The binder covered a largely helical face of an HPt domain-containing protein from Nitrososphaerota, where aliphatic and aromatic side chains lay between charged residues and an acidic loop.

Target sequence: MGKGILNFMNSLLAGKFAEAERSLERMEKKSKTPEERRVIHALRGLLNAYQLDDRDSLIYRIFMDADPQENAREVLKALELHLKQLDKGSDGYFEAWSFILKNIKSLPIPHRLRAENQEEAS

Starting nanobody (VHH): QVQLQESGGGLVQPGGSLRLSCAASGSISSLIAVGWYRQVPGKERELVATIVLQALIVFADSARGRFTISRGNAKNTVYLQMNNLKPEDTAVYYCWSLSLRGGLGETWGQGTQVTVSS

Predicted structure:
Amino acid sequence: MGKGILNFMNSLLAGKFAEAERSLERMEKKSKTPEERRVIHALRGLLNAYQLDDRDSLIYRIFMDADPQENAREVLKALELHLKQLDKGSDGYFEAWSFILKNIKSLPIPHRLRAENQEEAS
Amino acid sequence: QVQLQESGGGLVQPGGSLRLSCAASGSISSLIAVGWYRQVPGKERELVATIVLQALIVFADSARGRFTISRGNAKNTVYLQMNNLKPEDTAVYYCWSLSLRGGLGETWGQGTQVTVSS
Repeated sequence: MGKGILNFMNSLLAGKFAEAERSLERMEKKSKTPEERRVIHALRGLLNAYQLDDRDSLIYRIFMDADPQENAREVLKALELHLKQLDKGSDGYFEAWSFILKNIKSLPIPHRLRAENQEEAS
Repeated sequence: QVQLQESGGGLVQPGGSLRLSCAASGSISSLIAVGWYRQVPGKERELVATIVLQALIVFADSARGRFTISRGNAKNTVYLQMNNLKPEDTAVYYCWSLSLRGGLGETWGQGTQVTVSS
């Protein structure tokens, strides 16, 4: 599941939406548990928000604003505080987000940010 | 910064129900978390229920099984449905949000009074 999440995110942030959708469909076909379907739910939300250029979305605030690594640390800290109040703390939706944020250094610069930088430089 | 306005508080008998509403000045889709805290006079505010990352629901033990939290269709509203209310649920209920803004992302509503009394 983790390698699949990274493959999906690489395709998504590169703007390869058809490839991201296919990656998500492969993961969904292999999913066997409710928790795995919760992971898929999180990834589909990320796909929808980024593909539609939803500037009000959390994915935009984390990945497209300045300093994505600091943004990821801030979100992870907030999640850890709320986990102390969760009864048993494990949910596939949370696990997918947590995994992505912990691996943010290995993810590419979002393709929309590269396009904006090129537009400003010209 | 999002502005939050609560409504739906009031007086109710033990065992009764209330639905609180929180209207945000903008979309709640950008928030790390949104939900409800409550405060009894002389005590610190305490968590009641929050929605984290738009879908992960966190309850305080006192609310589990009796309260539900949900988002409205308009994506700028959060509801707290409170059932089987008890006198110890009497408090000012605050809508609360956490946004990604460099440590200044916490926002509170003005509060709505809930009183559970026979």

All structures and outcomes were computational predictions, and no binding was measured. Numbering is sequential along each chain, not by an antibody scheme. Substitutions and numbered positions belong to the binder, and residues such as H82 to the target unless stated otherwise. Each round was compared with the parent, the best design up to that point.

Round 1 combined I to L at position 32 (CDR1), L to P at 53 (CDR2) and G to E at 103 (CDR3). The isoleucine had touched V75, the leucine had contacted L79 and W97 and made a backbone hydrogen bond to Y93, and the glycine had no steady partner. The modelled interface deteriorated. The pose shifted, bringing position 32 against W97, while the proline only grazed Y93. Proline lacks both leucine's reach and an amide hydrogen, which may have contributed.

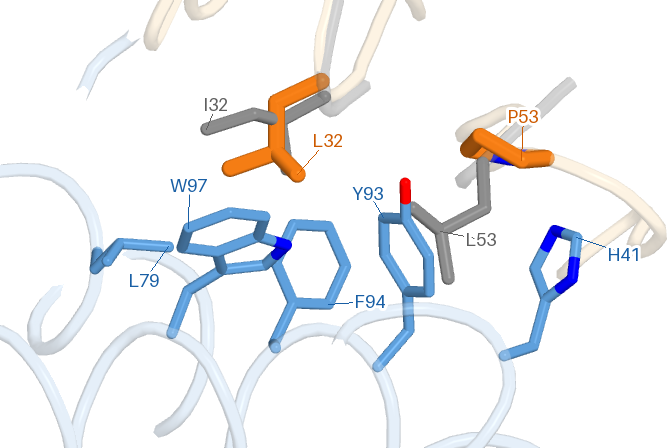
I to L at 32 and L to P at 53 near Y93 and W97, with old side chains gray, new ones orange and target residues blue. These views use one predicted model apiece and draw its polar contacts as dashes; the text counts only contacts that most of the models share.

Round 2 revisited two of those sites, with I to Y at position 32 and L to V at 53. The pair was predicted to be severely damaging, and the binder could not be placed reliably. Tyrosine may have been too bulky, or valine too short to reach W97.

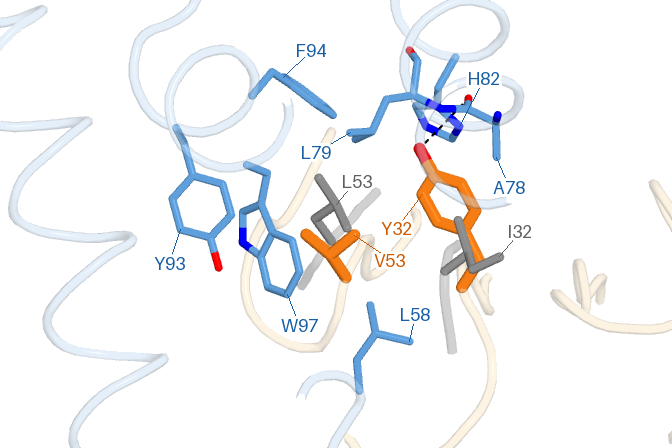
I to Y at 32 and L to V at 53, with L79 and W97.

Round 3 introduced S to T at position 30, which had contacted D56 and R61, and L to I at 100, which had lain against R61, I62, N71 and E74. Both were predicted to be tolerated, and the parent stayed. Threonine kept both neighbors without the backbone hydrogen bond to D56, and isoleucine exchanged E74 for L58 and V75, suggesting some latitude for similar side chains.

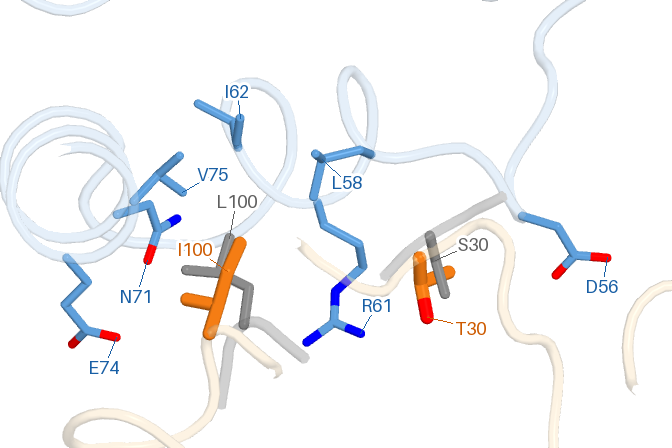
S to T at 30 and L to I at 100, with D56, R61 and I62.

In round 4, I to N at position 32 and V to A at 52 altered residues touching V75 and H82, respectively, alongside G to D at the non-contacting position 102. The set was computed to be highly unfavorable. No dependable pose emerged, possibly because two nonpolar contacts were weakened at once.

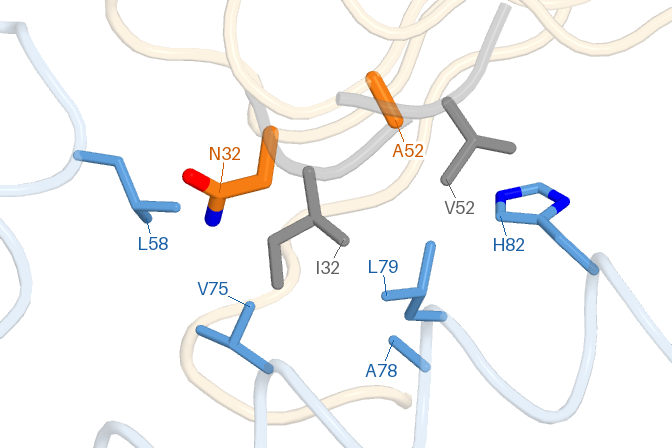
I to N at 32 and V to A at 52, with V75 and H82.

Round 5 reversed a charge with R to E at position 101, which had only brushed E74. The modelled interface was essentially unchanged. Glutamate found no steady partner, so charge here seemed to matter little.

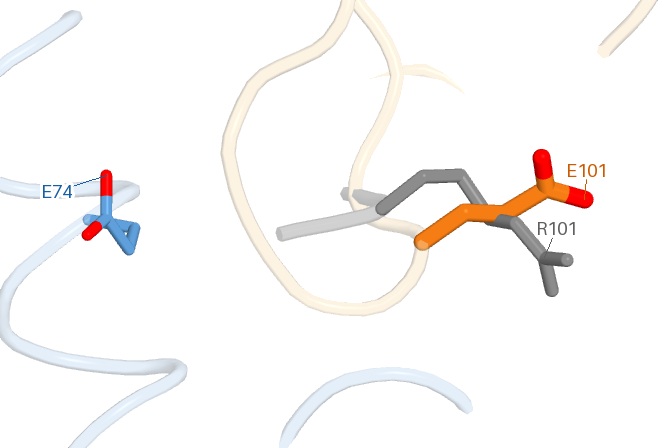
R to E at 101, with E74.

Round 6 paired L to H at position 98, in marginal contact with A78, with G to A at 102, which had no partner. The predicted effect was neutral. Histidine rested on A78 and alanine stayed free, without evident benefit.

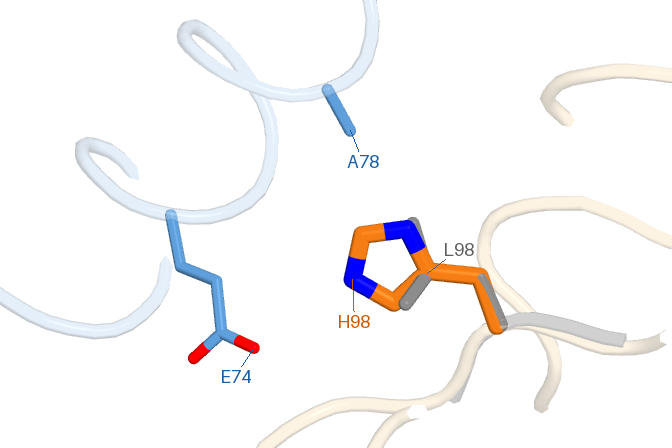
L to H at 98, with E74 and A78.

Round 7 tried L to I alone at position 98, again beside A78. This was predicted to be tolerated but did not displace the parent. Positions 98 and 32 both now met A78, whose small side chain probably offered little surface to bury.

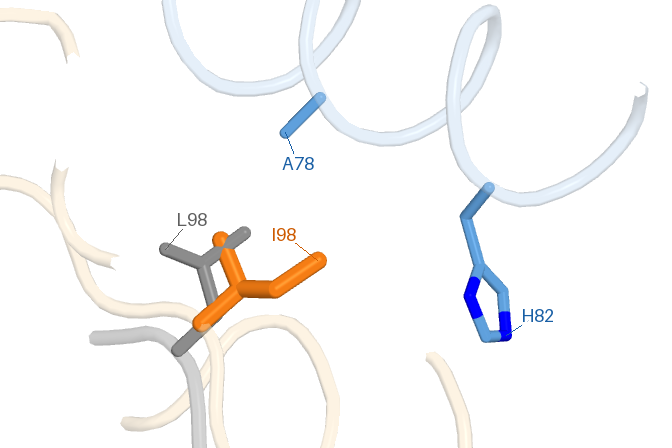
L to I at 98, with A78 and H82.

Round 8 made L to F substitutions at position 53, beside L79 and W97, and at 100, beside R61 and I62. The result was computed to be unfavorable. The ring at 53 added L58 but lost the backbone hydrogen bond to Y93, and that at 100 traded I62 for V75. Either may have fitted less well than leucine.

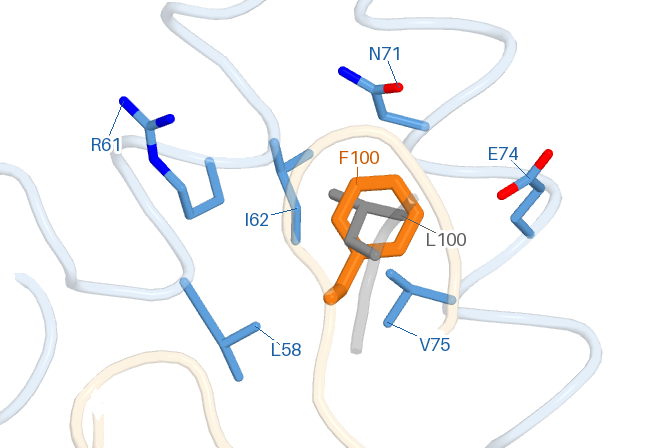
L to F at 100, with R61, I62 and V75.

Round 9 combined L to Y at position 53 with A to L at 55, both of which had engaged Y93. The modelled interface deteriorated sharply, leaving the binder's placement uncertain. Enlarging two nearby side chains may have crowded this patch.

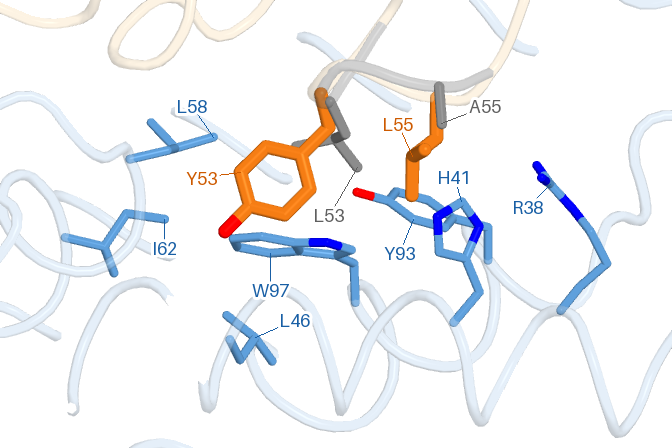
L to Y at 53 and A to L at 55, with Y93 and W97, overlaid on the parent's pose.

Round 10 comprised I to L at position 32, F to I at 59 and L to S at 98. The first site had touched V75, and the others had skimmed Q85 and A78, respectively. The combination was predicted to be very damaging. Leucine retained V75, while the other two lost their faint contacts, changes too modest to explain so large a decline.

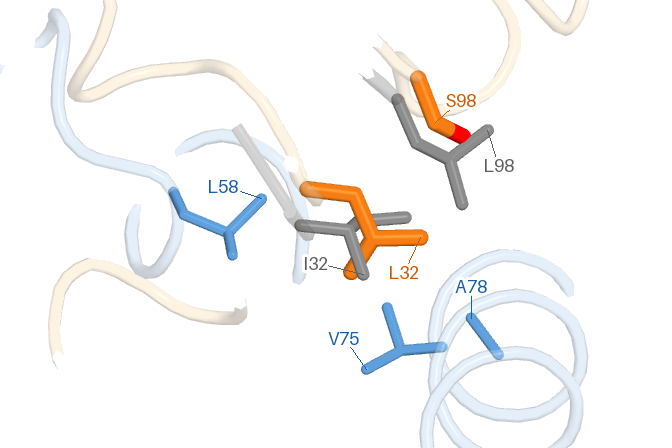
I to L at 32 and L to S at 98, with V75 and A78.

Round 11 changed two CDR2 residues that had flanked H82, with T to L at position 50 and V to P at 52. The computed outcome was strongly unfavorable. Leucine kept H82, but proline met F94 instead, position 56 lost D91, and the binder's R101 approached the like-charged R61. Proline may have distorted the loop, although its effect was not isolated.

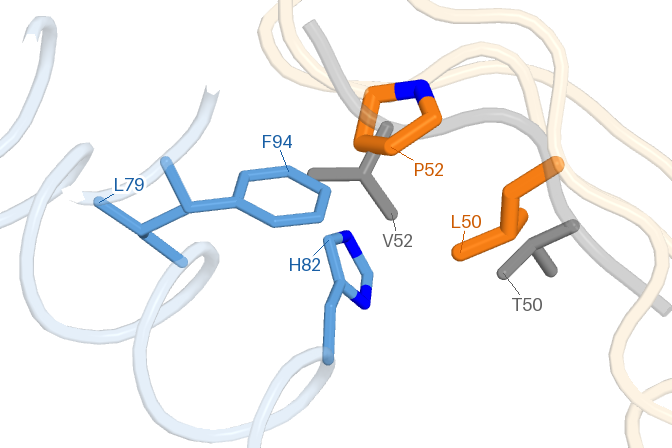
T to L at 50 and V to P at 52, with H82 and F94.

Round 12 tested L to I at position 56, which had contacted D91 and F94. The modelled interface improved, and the variant became the parent. Isoleucine lay against L86, Y93 and F94, so its branching appeared to suit this hydrophobic cluster. The backbone at 55 also gained a hydrogen bond to R38, and the binder's K75 a salt bridge with D54.

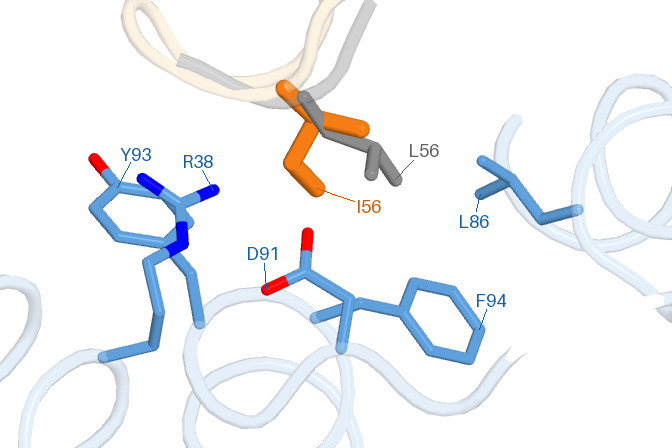
L to I at 56, with L86, Y93 and F94.

Round 13 made A to N at position 55, where alanine had touched Y93 and bonded to R38 through its backbone. The substitution was predicted to be damaging. Asparagine bonded to R38 and kept Y93, but position 29 lost its backbone bond to L58, 52 lost H82, and the D54 salt bridge disappeared. Those losses may have outweighed the new contacts in this parent.

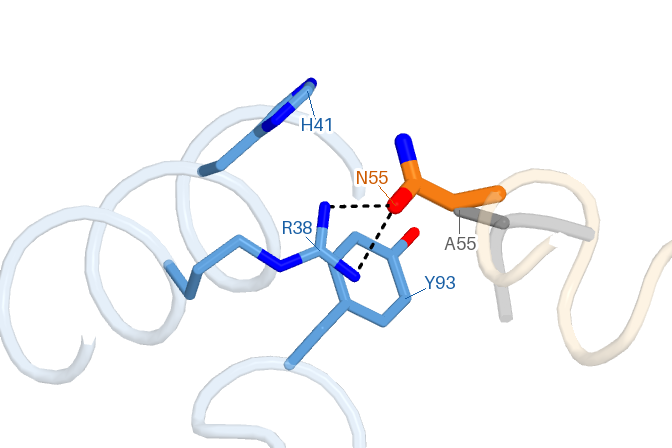
A to N at 55, with R38, H41 and Y93.

Round 14 joined S to R at position 29, whose backbone had bonded to L58, with V to Y at 52, beside H82. The pair was predicted to be advantageous and was carried forward. Arginine kept the backbone bond and formed salt bridges with D54 and D56, while the binder's K75 lost its own. Tyrosine spanned H82 and L83. Charge complementarity and greater burial were both plausible causes, and could not be separated.

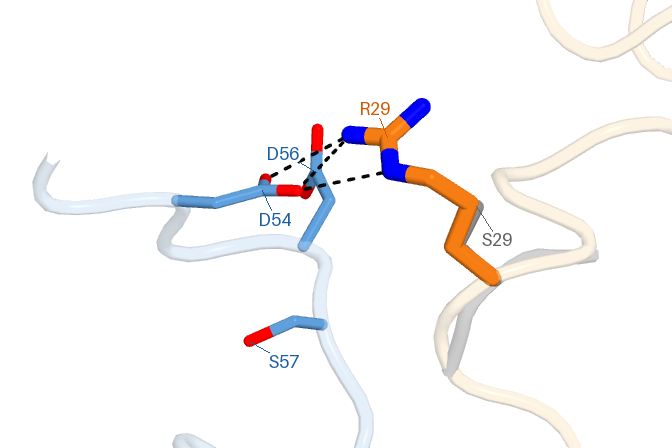
S to R at 29, with D54, D56 and S57.

Round 15 returned to A to N at position 55, next to R38 and Y93, adding G to R at the non-contacting position 105. The modelled interface held level, and the parent was retained. Asparagine bonded to R38 through both backbone and side chain, and arginine found no partner. Position 104 gained E74 and A78, perhaps offsetting hydrogen bonds lost in CDR1.

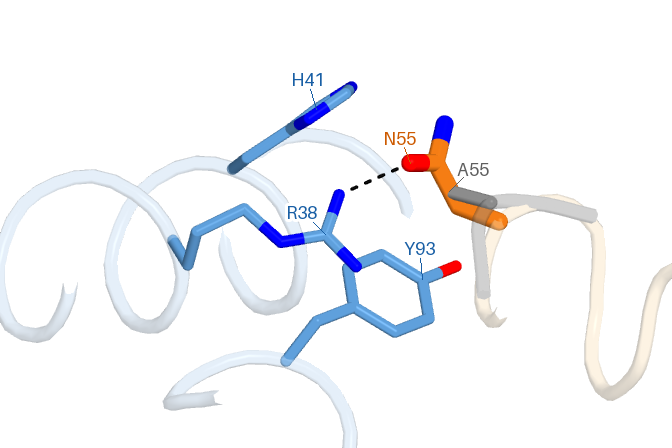
A to N at 55, with R38, H41 and Y93.

Round 16 repeated A to N at position 55 and G to R at 105, together with L to I at 104, which had no steady contact in the parent. The set was computed to be favorable, and all three were adopted. Isoleucine settled against E74, V75 and A78, asparagine bonded to both R38 and H41, and arginine remained free. Only position 104 differed from round 15, implicating isoleucine in this background, probably through a better fit against the helix.

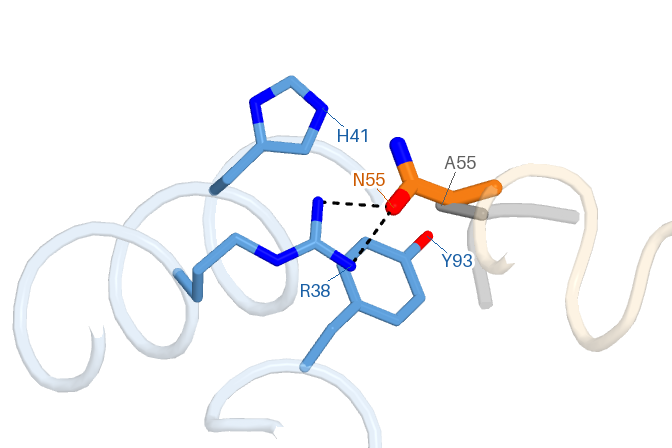
A to N at 55, with R38, H41 and Y93.

Round 17 combined L to R at position 31, L to D at 53 and L to I at 98. These leucines had, in order, grazed L58, lain among L79, Y93 and W97, and touched H82. A severe deterioration of the interface was predicted, with no trustworthy pose. Burying aspartate in the hydrophobic patch was a likely but unisolated cause.

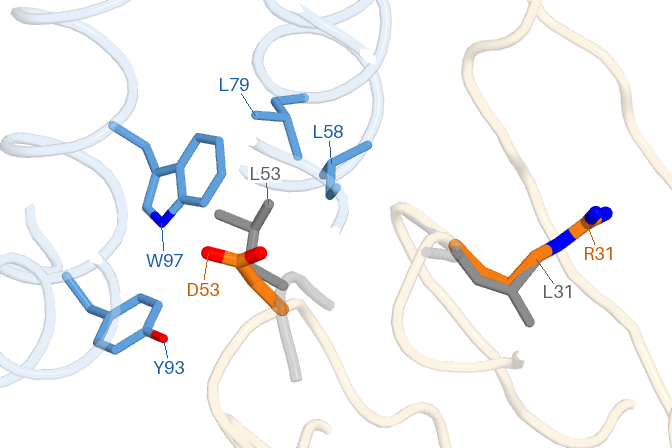
L to R at 31 and L to D at 53, with L58 and W97, overlaid on the parent's pose.

Round 18 tested L to F alone at position 53, within the same L79, Y93 and W97 patch. It was predicted to be highly damaging. The ring reached L58 and V75 and kept the backbone bond to Y93, but position 32 lost L79, 52 lost L86 and 55 lost H41. The extra bulk seemed to displace neighboring contacts.

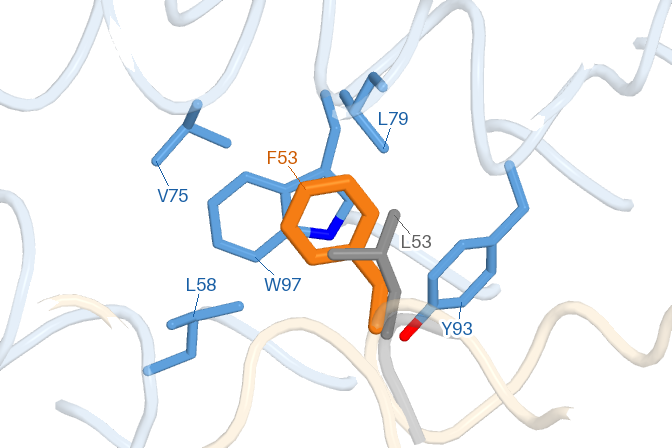
L to F at 53, with L58, V75, L79, Y93 and W97.

Round 19 comprised R to V at position 29, Y to H at 52 and L to Y at 100. Arginine had paired with D54 and D56, tyrosine had engaged H82, L83 and L86, and leucine had contacted R61, I62, N71 and V75. The modelled interface deteriorated greatly, and no reliable arrangement was found. Lost salt bridges, reduced burial at 52 or crowding at 100 could each have contributed.

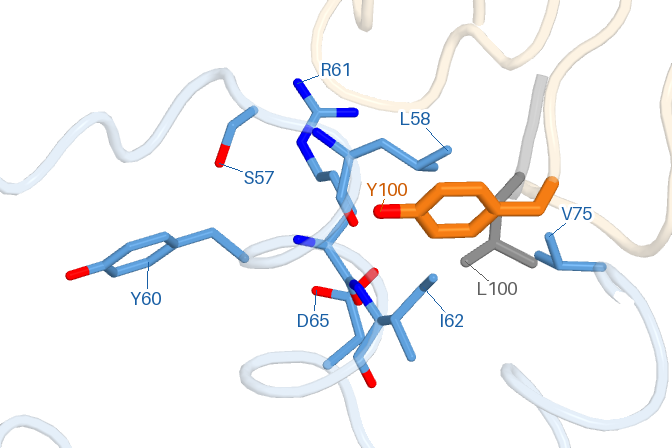
L to Y at 100, with R61, I62 and V75, overlaid on the parent's pose.

The best design came from round 16 and carried the binder substitutions from rounds 12, 14 and 16. Its interface was modelled with confidence and was predicted to be far better than that of the starting nanobody.

Final sequence: QVQLQESGGGLVQPGGSLRLSCAASGSIRSLIAVGWYRQVPGKERELVATIYLQNIIVFADSARGRFTISRGNAKNTVYLQMNNLKPEDTAVYYCWSLSLRGGIRETWGQGTQVTVSS

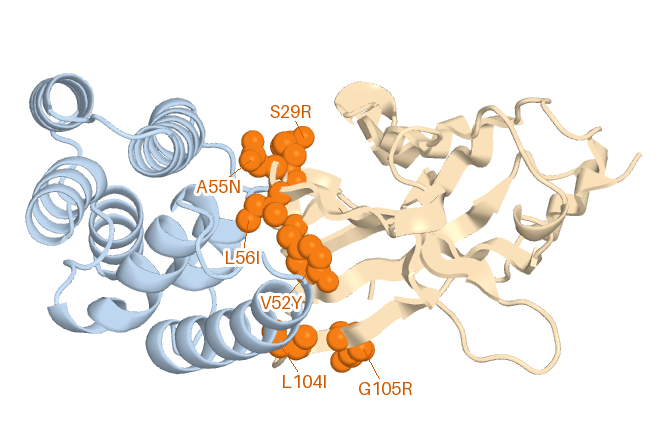
The final complex, with the target pale blue, the binder pale orange and side chains differing from the start as orange spheres.

Overall, the predictions favored a closely fitted hydrophobic interface with polar contacts at its edges. Leucine at position 53 suited L79, Y93 and W97. Every variant replacing it fared worse, although only phenylalanine was tested alone. Isoleucine was favored at 56, against Y93 and F94, and at 104, against V75 and A78. It also remained at 32, beside L58 and L79, while leucine or isoleucine served at 100. Arginine at 29, facing D54 and D56, and tyrosine at 52, covering H82, were favored as a pair. Asparagine at 55 could bond to R38 and H41 but was unfavorable when introduced alone, and positions 98 and 101 allowed some variation. The predictions argued against aromatic bulk at 53 and, less directly, against charge or proline there, proline or small residues at 52, and rings at 32 and 100.